# Substitutions in a nanobody designed against a polyketide cyclase

The target, a polyketide cyclase from Erwiniaceae (possibly one domain of it): MLPSHVVTQTIARNWVDLYETIWKPTFFPRWAAGLSQSEMSPQGERWKTSGPAGEVLIRFTDHNPYGIMDHYVDSGLGKEVYVPMRIIANEQGAQVMITLFCDSLTSEAHFAEDIAAVERDLQTLNQLMTG

The starting binder, a 121-residue nanobody: QVQLVESGGGSVQAGGSLRLSCAASGVTVNLSDVGWFRQAPGKQREFVAAIDIRSGSTYYADSVKGRFTITRDNAKNTMYLQMDSLKPEDTAVYYCNAIEDKSDTDVDLYWGQGTQVTVSS

This is the structural model for those sequences.
């Protein structure tokens, strides 16, 4: 069982409106700089993009009524890393949550850097959606 | 602001075809995505199809793959949904939507008013 951390961000948009705006893989590069720094290209059931450390292949969750945006990231090592992402209602707004798991070979310092990067990405998403 | 108007709905026998149109008007230069949803009486609205305007990437719900085709006319700000091999289960009000993605900080979602599709057995 790995250590985990949930990064959360409130966004002042109705949660359904938020989900319907951002669920498509081609939208991720607009906010998720830690995941993608170039356009998404389809490659079978996965999507190819350039991440901070090189090419990545990402498998996304299909559209669903539950606000699930889980994705699986392969950074060129042939192993998918699970990234749970959820949008839920928070009164008239939305709560976005991303779970990070600390691999047993990852230092506490590197894990803290990963957390900070996801925090910055969610702040970018908030700014895009609320100005 | 953007306004979306659906057309092309109607009644058809099972196995038939219909083509829906979604015309966008107003300030449309920043539209990045367009799509279709549907809602049958007593059910939740469900995703049908979408197209990313910039890349041309298309998305389809599993229930319509191989039967429905989304296309866009670049010159007319109009999106189409070609619906073939229609089934009674496809009976619903069909809504188009669009995402306006301004280059700086504003991303907005717009919905049309809907068009009825009825498929009889």
């Amino acid at each position: 069982m790995l250590p985990s951390h949930v990064v959360t961000q409130t966004i002042a948009r109705n949660w359904v409106d938020l989900y319907e705006t951002i669920w498509k893989p081609t939208f991720f590069p607009r906010w998720a700089a830690g995941l993608s720094q170039s356009e998404m290209s389809p490659q079978g059931e996965r999507w190819k993009t350039s991440g901070p450390a090189g090419e990545v292949l990402i498998r996304f969750t299909d559209h669903n009524p539950y606000g699930i945006m889980d994705h699986y990231v392969d950074s060129g090592l042939g192993k998918e890393v699970y990234v749970p992402m959820r949008i839920i209602a928070n009164e008239q707004g939305a709560q976005v949550m991303i779970t990070l798991f600390c691999d047993s070979l990852t230092s506490e310092a590197h894990f803290a850097e990963d957390i900070a990067a996801v925090e910055r990405d969610l702040q970018t998403l908030n700014q895009l959606m609320t100005g | 602001q953007v306004q979306l108007v659906e057309s092309g709905g109607g009644s058809v026998q099972a196995g038939g075809s219909l083509r829906l149109s979604c015309a966008a008007s107003g300030v449309t230069v920043n539209l990045s995505d367009v799509g279709w949803f549907r809602q049958a009486p007593g059910k939740q609205r469900e995703f049908v199809a979408a197209i990313d305007i910039r890349s041309g990437s298309t998305y389809y719900a599993d229930s319509v793959k191989g039967r429905f085709t989304i296309t866009r006319d670049n010159a007319k700000n109009t999106m189409y949904l070609q619906m073939d091999s229609l089934k009674p289960e496809d009976t619903a009000v069909y809504y188009c939507n669009a995402i306006e993605d301004k280059s700086d900080t504003d991303v907005d979602l717009y919905w049309g008013q809907g068009t009825q599709v009825t498929v009889s057995s």

Numbering is sequential along each chain and follows no antibody scheme. Every structure and binding effect described here was predicted by computation, not measured.

The site centred on the target's helical residues between D17 and R30, with L128, M129, strand residue W47 and several loops around them. In the binder's CDR1, D33 formed a salt bridge with target K24. In CDR2, Y59 lay against target W23, K24, P25 and W47, both Y59 and D52 hydrogen-bonded to target T26, and R54 paired with target E39.

In CDR3, V107 nestled against target F27, L128 and M129, while D101 and D108 formed salt bridges with target R30 and R13, respectively. Framework residues F37, F47 and W111 together covered target E20, W23 and H63. Each candidate was built on, and compared with, the best design so far, called the template.

## Candidate 1: D52E, S57A, D101F

Relative to the starting template, D52E, S57A and D101F were predicted to give far worse binding. E52 kept the hydrogen bond to target T26, but A57 let go of target W47, and F101 traded the salt bridge for packing against target F27 and R30. Binder Y59 also lost its hold on target T26 and W47, suggesting that the disturbance spread. The template stayed.

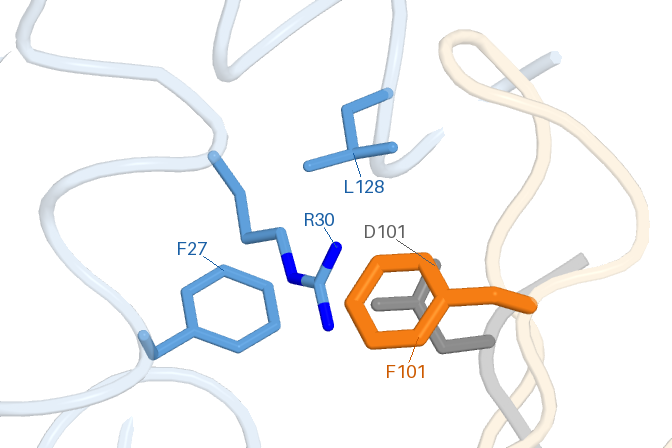
D101F beside target F27, R30 and L128, with the old side chain gray, the new one orange and target residues blue. Throughout, dashed lines are the polar contacts of just the one model drawn; the text counts only contacts that most of the models share.

## Candidate 2: S55Y, Y59V, K102R

Introduced into this binder, S55Y, Y59V and K102R were a large setback for predicted binding and were dropped. Y55 gained a hydrogen bond to target E39, and position 102 still made no lasting contact. V59, however, only grazed target W23. Valine was probably too short to cover the surface that the tyrosine ring had spanned.

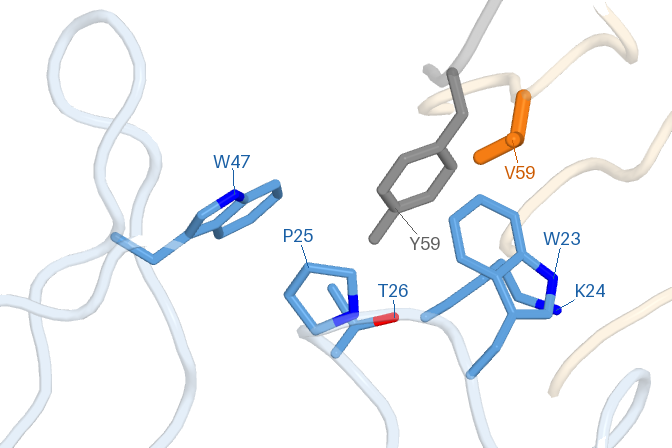
Y59V with target W23, K24, P25, T26 and W47.

## Candidate 3: I99V, D101G, D108T

Had I99V, D101G and D108T been adopted, the target would have been held far more weakly, by the prediction. No reliable bound structure emerged, so the new contacts were unknown. The substitutions shortened the side chain resting on target T21 and removed the acids paired with target R30 and R13, any of which could have mattered.

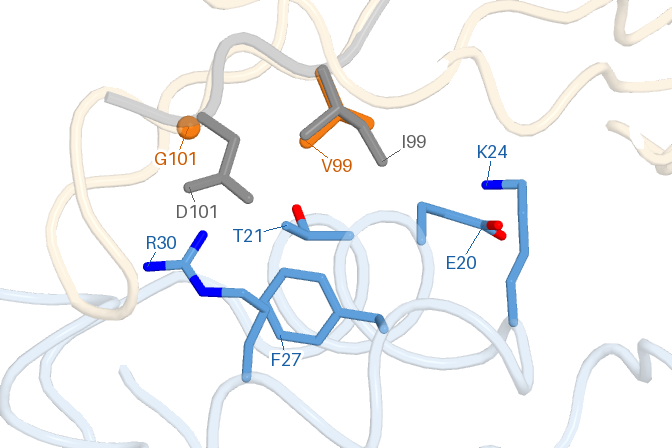
I99V and D101G overlaid on the template's pose, near target T21 and R30.

## Candidate 4: Y59F, D108R, L109V

The Y59F, D108R and L109V variant showed much poorer predicted binding and was set aside. Its placement on the target was uncertain. Phenylalanine lacks a hydroxyl to offer target T26, and R108 put a positive charge where an acid had faced target R13, so both were plausible liabilities.

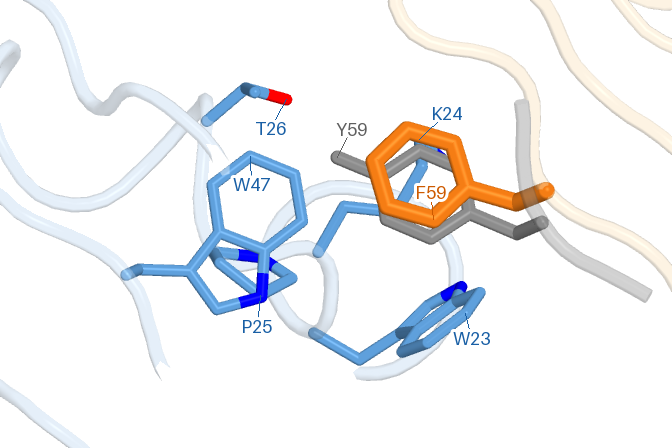
Y59F among target W23, K24, P25, T26 and W47.

## Candidate 5: D52T, Y59M, D101K

With D52T, Y59M and D101K, predicted binding moved sharply downward, leaving no dependable pose and no change of template. Both hydrogen-bond partners of target T26 had been replaced, and the charge reversal at binder position 101 may have turned attraction to target R30 into repulsion.

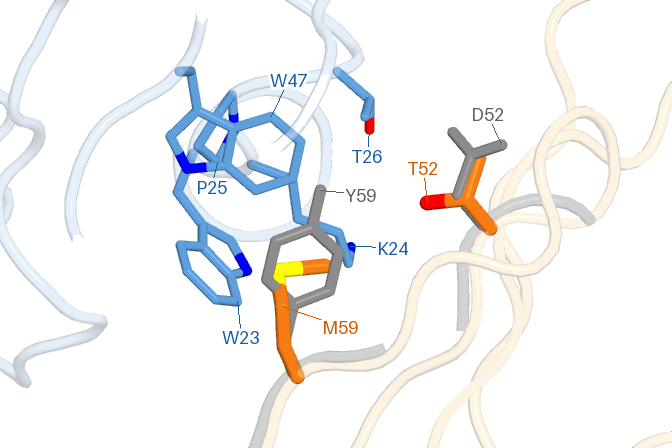
Y59M and D52T overlaid on the template's pose, near target W23, T26 and W47.

## Candidate 6: L31I, S57T, L109S

Relative to the template, L31I, S57T and L109S were predicted to give better binding. Binder L109 had leaned on target D17, whereas S109 hydrogen-bonded to it, and a hydroxyl plausibly suited that carboxylate better than a hydrocarbon did. T57, a methyl group larger than serine, touched target T26 as well as W47. Position 31 stayed off the interface. All three were carried forward, their separate contributions unknown.

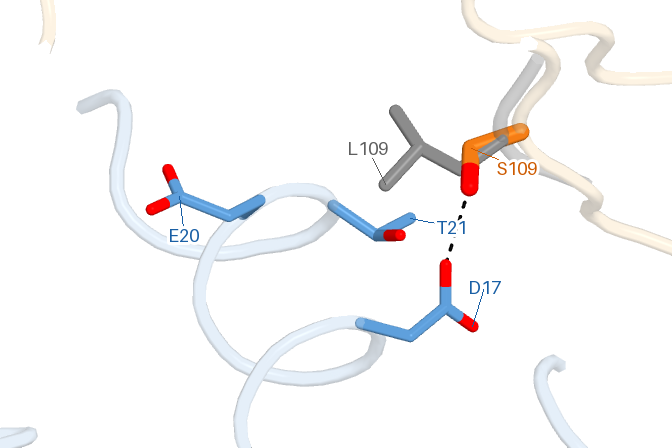
L109S beside target D17, E20 and T21.

## Candidate 7: D101T, D108E, S109K

Introduced into the new template, D101T, D108E and S109K were a major setback for modelled binding and were not kept. The complex was too uncertain to read. T101 could not sustain the salt bridge to target R30, and any attraction between K109 and target D17 apparently failed to compensate.

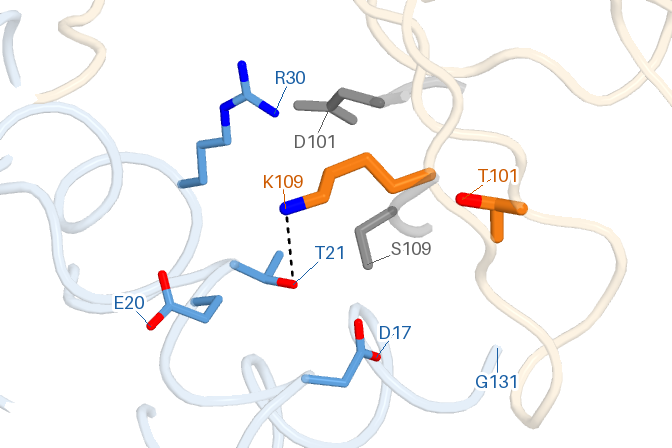
S109K and D101T with target D17, E20, T21 and R30.

## Candidate 8: D33F, T105K, D108E

Adopting D33F, T105K and D108E was predicted to loosen the hold on the target greatly, so the template stood. Binder D33 had paired with target K24, T105 had packed against target G131 with a hydrogen bond between their backbones, and D108 had by now only brushed target R13. Without a trustworthy new pose, the contacts did not identify a cause.

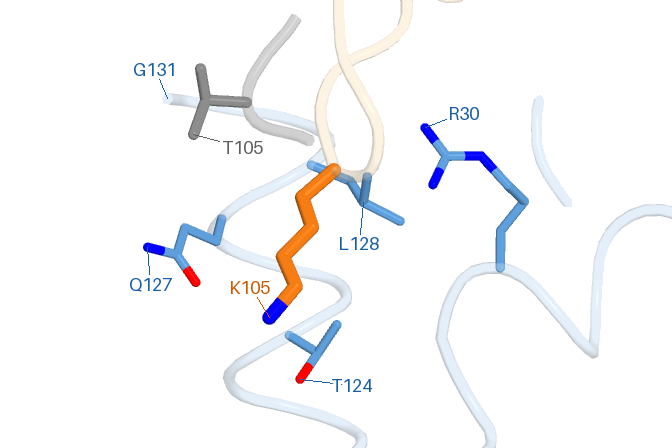
T105K overlaid on the template's pose, near target R30, L128 and G131.

## Candidate 9: D104Y, V107W, D108W

The D104Y, V107W and D108W variant showed far poorer computed binding and was discarded. It could not be placed reliably. In the template, D104 paired with target R30, while V107 fitted against target F27, L128 and M129. Tryptophan may have been too bulky for that fit, and the lost charge could have added to the cost.

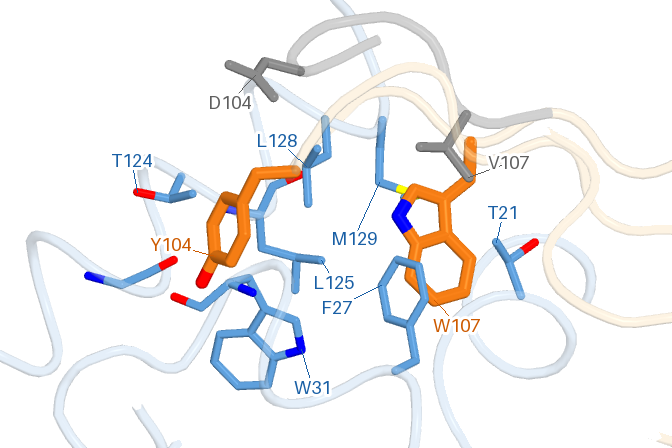
V107W and D104Y overlaid on the template's pose, near target F27, W31, L128 and M129.

## Candidate 10: D33F, V34M, D106G

With D33F, V34M and D106G, predicted binding moved upward, and this became the template. F33 gave up the salt bridge to target K24 but packed against target K24, T26 and F27, plausibly burying more nonpolar surface. M34 made no stable target contact, and G106 lost a backbone hydrogen bond to target L128. At target R30, binder D101 gained packing while D104 lost its salt bridge. D33F had also appeared in candidate 8, so the accompanying substitutions evidently mattered.

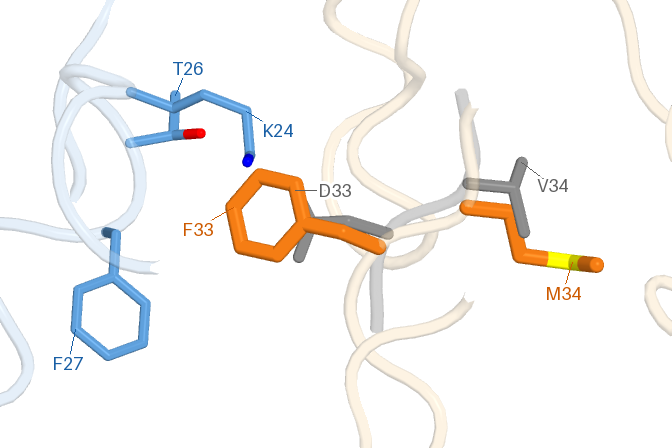
D33F and V34M with target K24, T26 and F27.

## Candidate 11: F33A, T57I, Y59Q

Relative to that template, F33A, T57I and Y59Q gave much worse predicted binding and were dropped. I57 reached target P42 and W47, but A33 fell out of contact and Q59 merely skimmed target W23, K24 and P25. Binder D52 also lost its hydrogen bond to target T26. Removing both aromatic rings probably left too little packing.

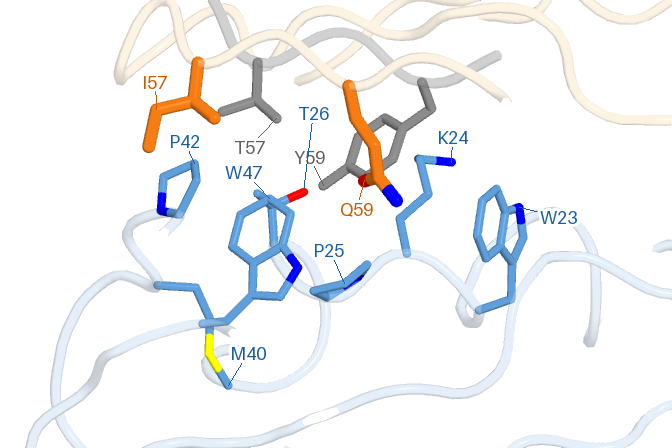
Y59Q and T57I with target W23, K24, P25, P42 and W47.

## Candidate 12: T57I, Y59A, D108N

Introduced together, T57I, Y59A and D108N were a severe setback for expected binding, and the template remained. No clear pose was found. Alanine could supply neither the ring nor the hydrogen bonds to target T26 that binder Y59 had provided, a likely though unisolated cause.

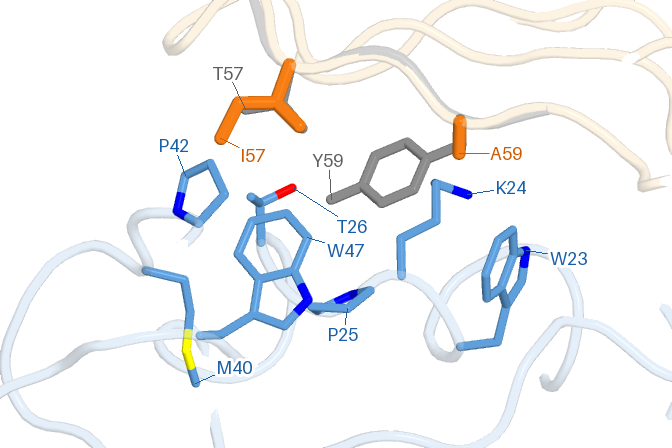
Y59A and T57I overlaid on the template's pose, near target W23, T26, P42 and W47.

## Candidate 13: F33L, A50V, D52T

Had F33L, A50V and D52T been adopted, the modelled hold on the target would have been far weaker. The bound arrangement was unresolved. Leucine may have covered target K24, T26 and F27 less well than a flat ring, V50 may have crowded target K24, and T52 may have missed the hydrogen bond to target T26.

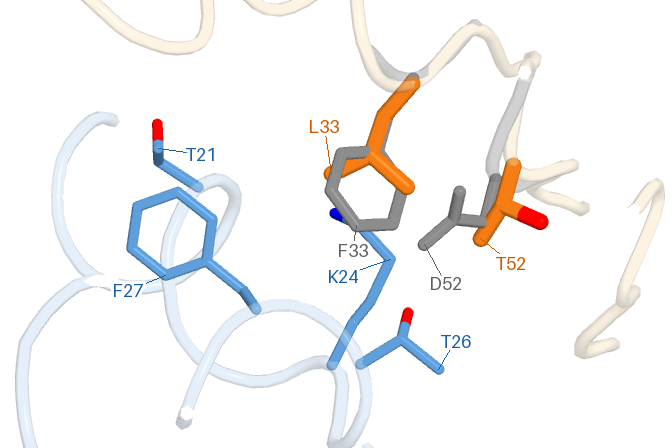
F33L and D52T overlaid on the template's pose, near target K24, T26 and F27.

## Candidate 14: Y59F, G106N, D108I

The Y59F, G106N and D108I variant showed much poorer predicted binding, had no credible pose and was not retained. Binder G106 and D108 had made only glancing contacts, which pointed toward the missing hydroxyl at position 59. Glycine's backbone freedom could also have mattered to the loop.

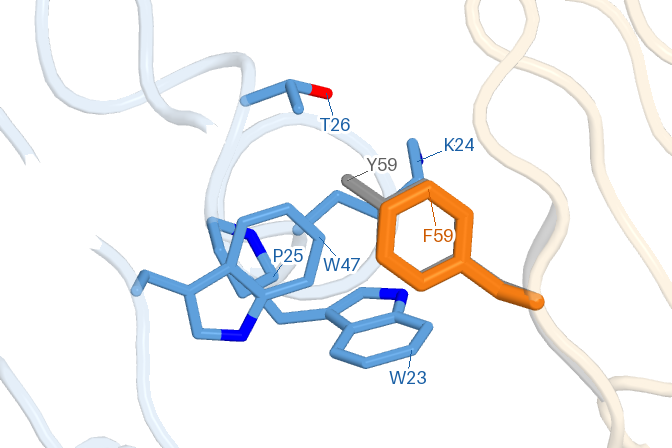
Y59F overlaid on the template's pose, near target W23, T26 and W47.

## Candidate 15: Y59F, S103V, S109G

With Y59F, S103V and S109G, computed binding moved steeply downward, and the template was unchanged. The pose was indeterminate. Each substitution removed a hydroxyl, and because binder Y59 and S109 had hydrogen-bonded to target T26 and D17, respectively, lost polar contacts were a reasonable explanation.

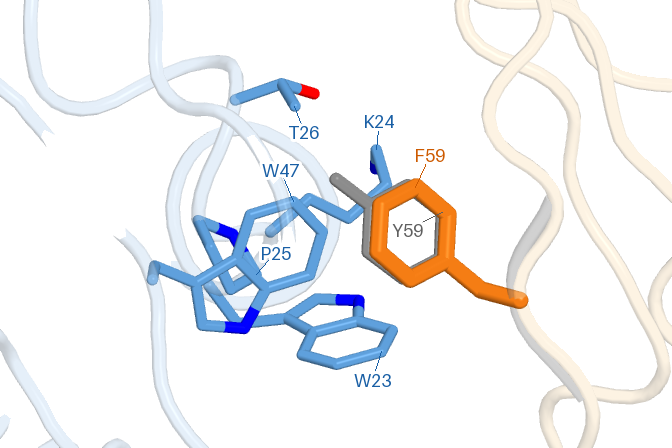
Y59F overlaid on the template's pose, beside target K24, P25 and T26.

## Candidate 16: S55L, G106S, V107Q

Relative to the template, S55L, G106S and V107Q were predicted to give far worse binding and were left behind. No convincing complex emerged. Binder S55 and G106 had been marginal contacts, whereas V107 had occupied the hydrophobic patch of target F27, L128 and M129, probably a poor home for a polar amide.

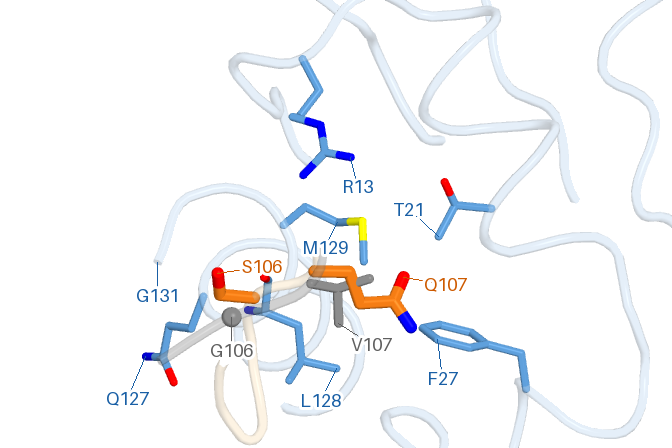
V107Q and G106S overlaid on the template's pose, near target R13, F27, L128 and M129.

## Candidate 17: I53W, R54K, T105K

Introduced into this binder, I53W, R54K and T105K improved predicted binding and formed the new template. Binder R54 had lost its original pairing with target E39, and K54 restored that salt bridge, the most visible explanation. W53 and K105 made no lasting target contact, although indirect effects could not be excluded.

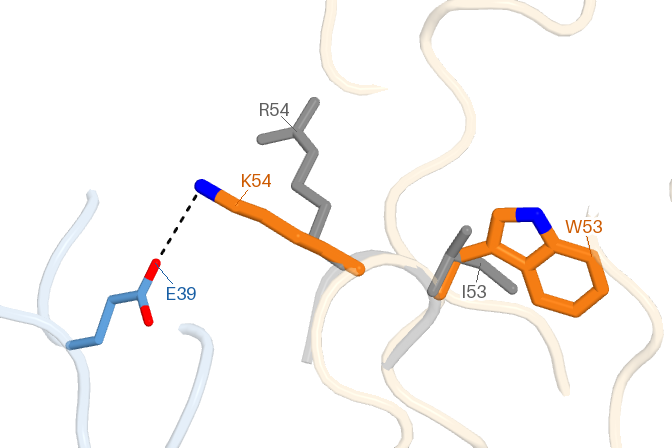
R54K and I53W with target E39.

## Candidate 18: Y59N, I99V, S109A

Adopting Y59N, I99V and S109A was predicted to leave the target much more weakly held, so none was kept. The variant could not be positioned with confidence. Asparagine can form hydrogen bonds but probably could not replace the broad face of binder Y59, and V99 may have reached target T21 less well.

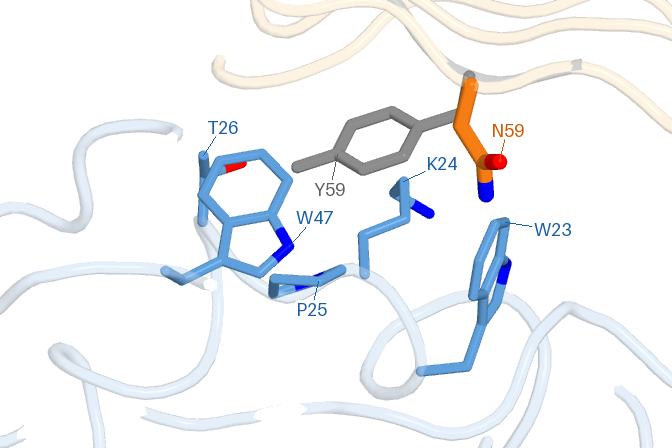
Y59N overlaid on the template's pose, near target W23, K24, P25, T26 and W47.

## The resulting design and the target's preferences

The best design was candidate 17, predicted to bind far better than the start and with a confidently modelled interface. It carried L31I, D33F, V34M, I53W, R54K, S57T, T105K, D106G and L109S.

Its sequence: QVQLVESGGGSVQAGGSLRLSCAASGVTVNISFMGWFRQAPGKQREFVAAIDWKSGTTYYADSVKGRFTITRDNAKNTMYLQMDSLKPEDTAVYYCNAIEDKSDKGVDSYWGQGTQVTVSS

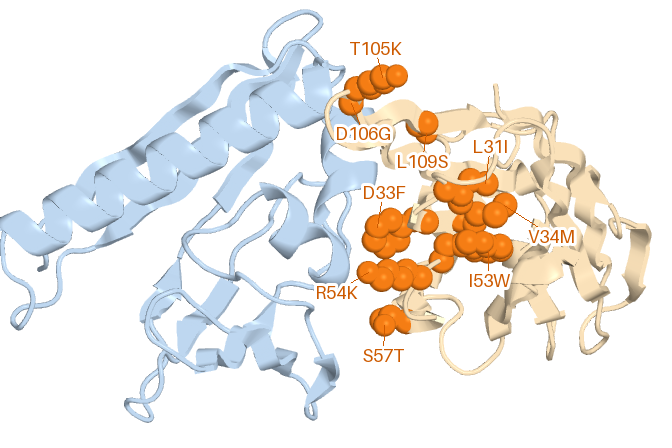
The whole final complex, with the target pale blue, the binder pale orange and side chains that differ from the start as orange spheres.

Substitutions always came in groups, so preferences at single positions remained inferences. The predictions favored aromatic packing around target W23 to F27, supplied by binder F33 and Y59 and flanked by framework F37 and F47. Tyrosine at 59 offered both a ring and a hydroxyl, and every candidate that replaced it fared far worse, even with phenylalanine. Nearby, they favored binder D52 for hydrogen bonding to target T26, T57 for packing on target T26 and W47, and I99 against target T21.

Further out, the predictions favored an acid at binder 101 facing target R30, lysine at 54 facing target E39, and a compact, nonpolar valine at 107 against target L128 and M129. Serine at binder 109 belonged to an improved candidate, though its contact with target D17 ended up faint. The changes to avoid were shrinking the rings at binder 33 and 59, removing the charge at 101, and making 107 bulky or polar. Replacing binder D108 also always accompanied a large predicted loss, which its fading contact with target R13 did not explain.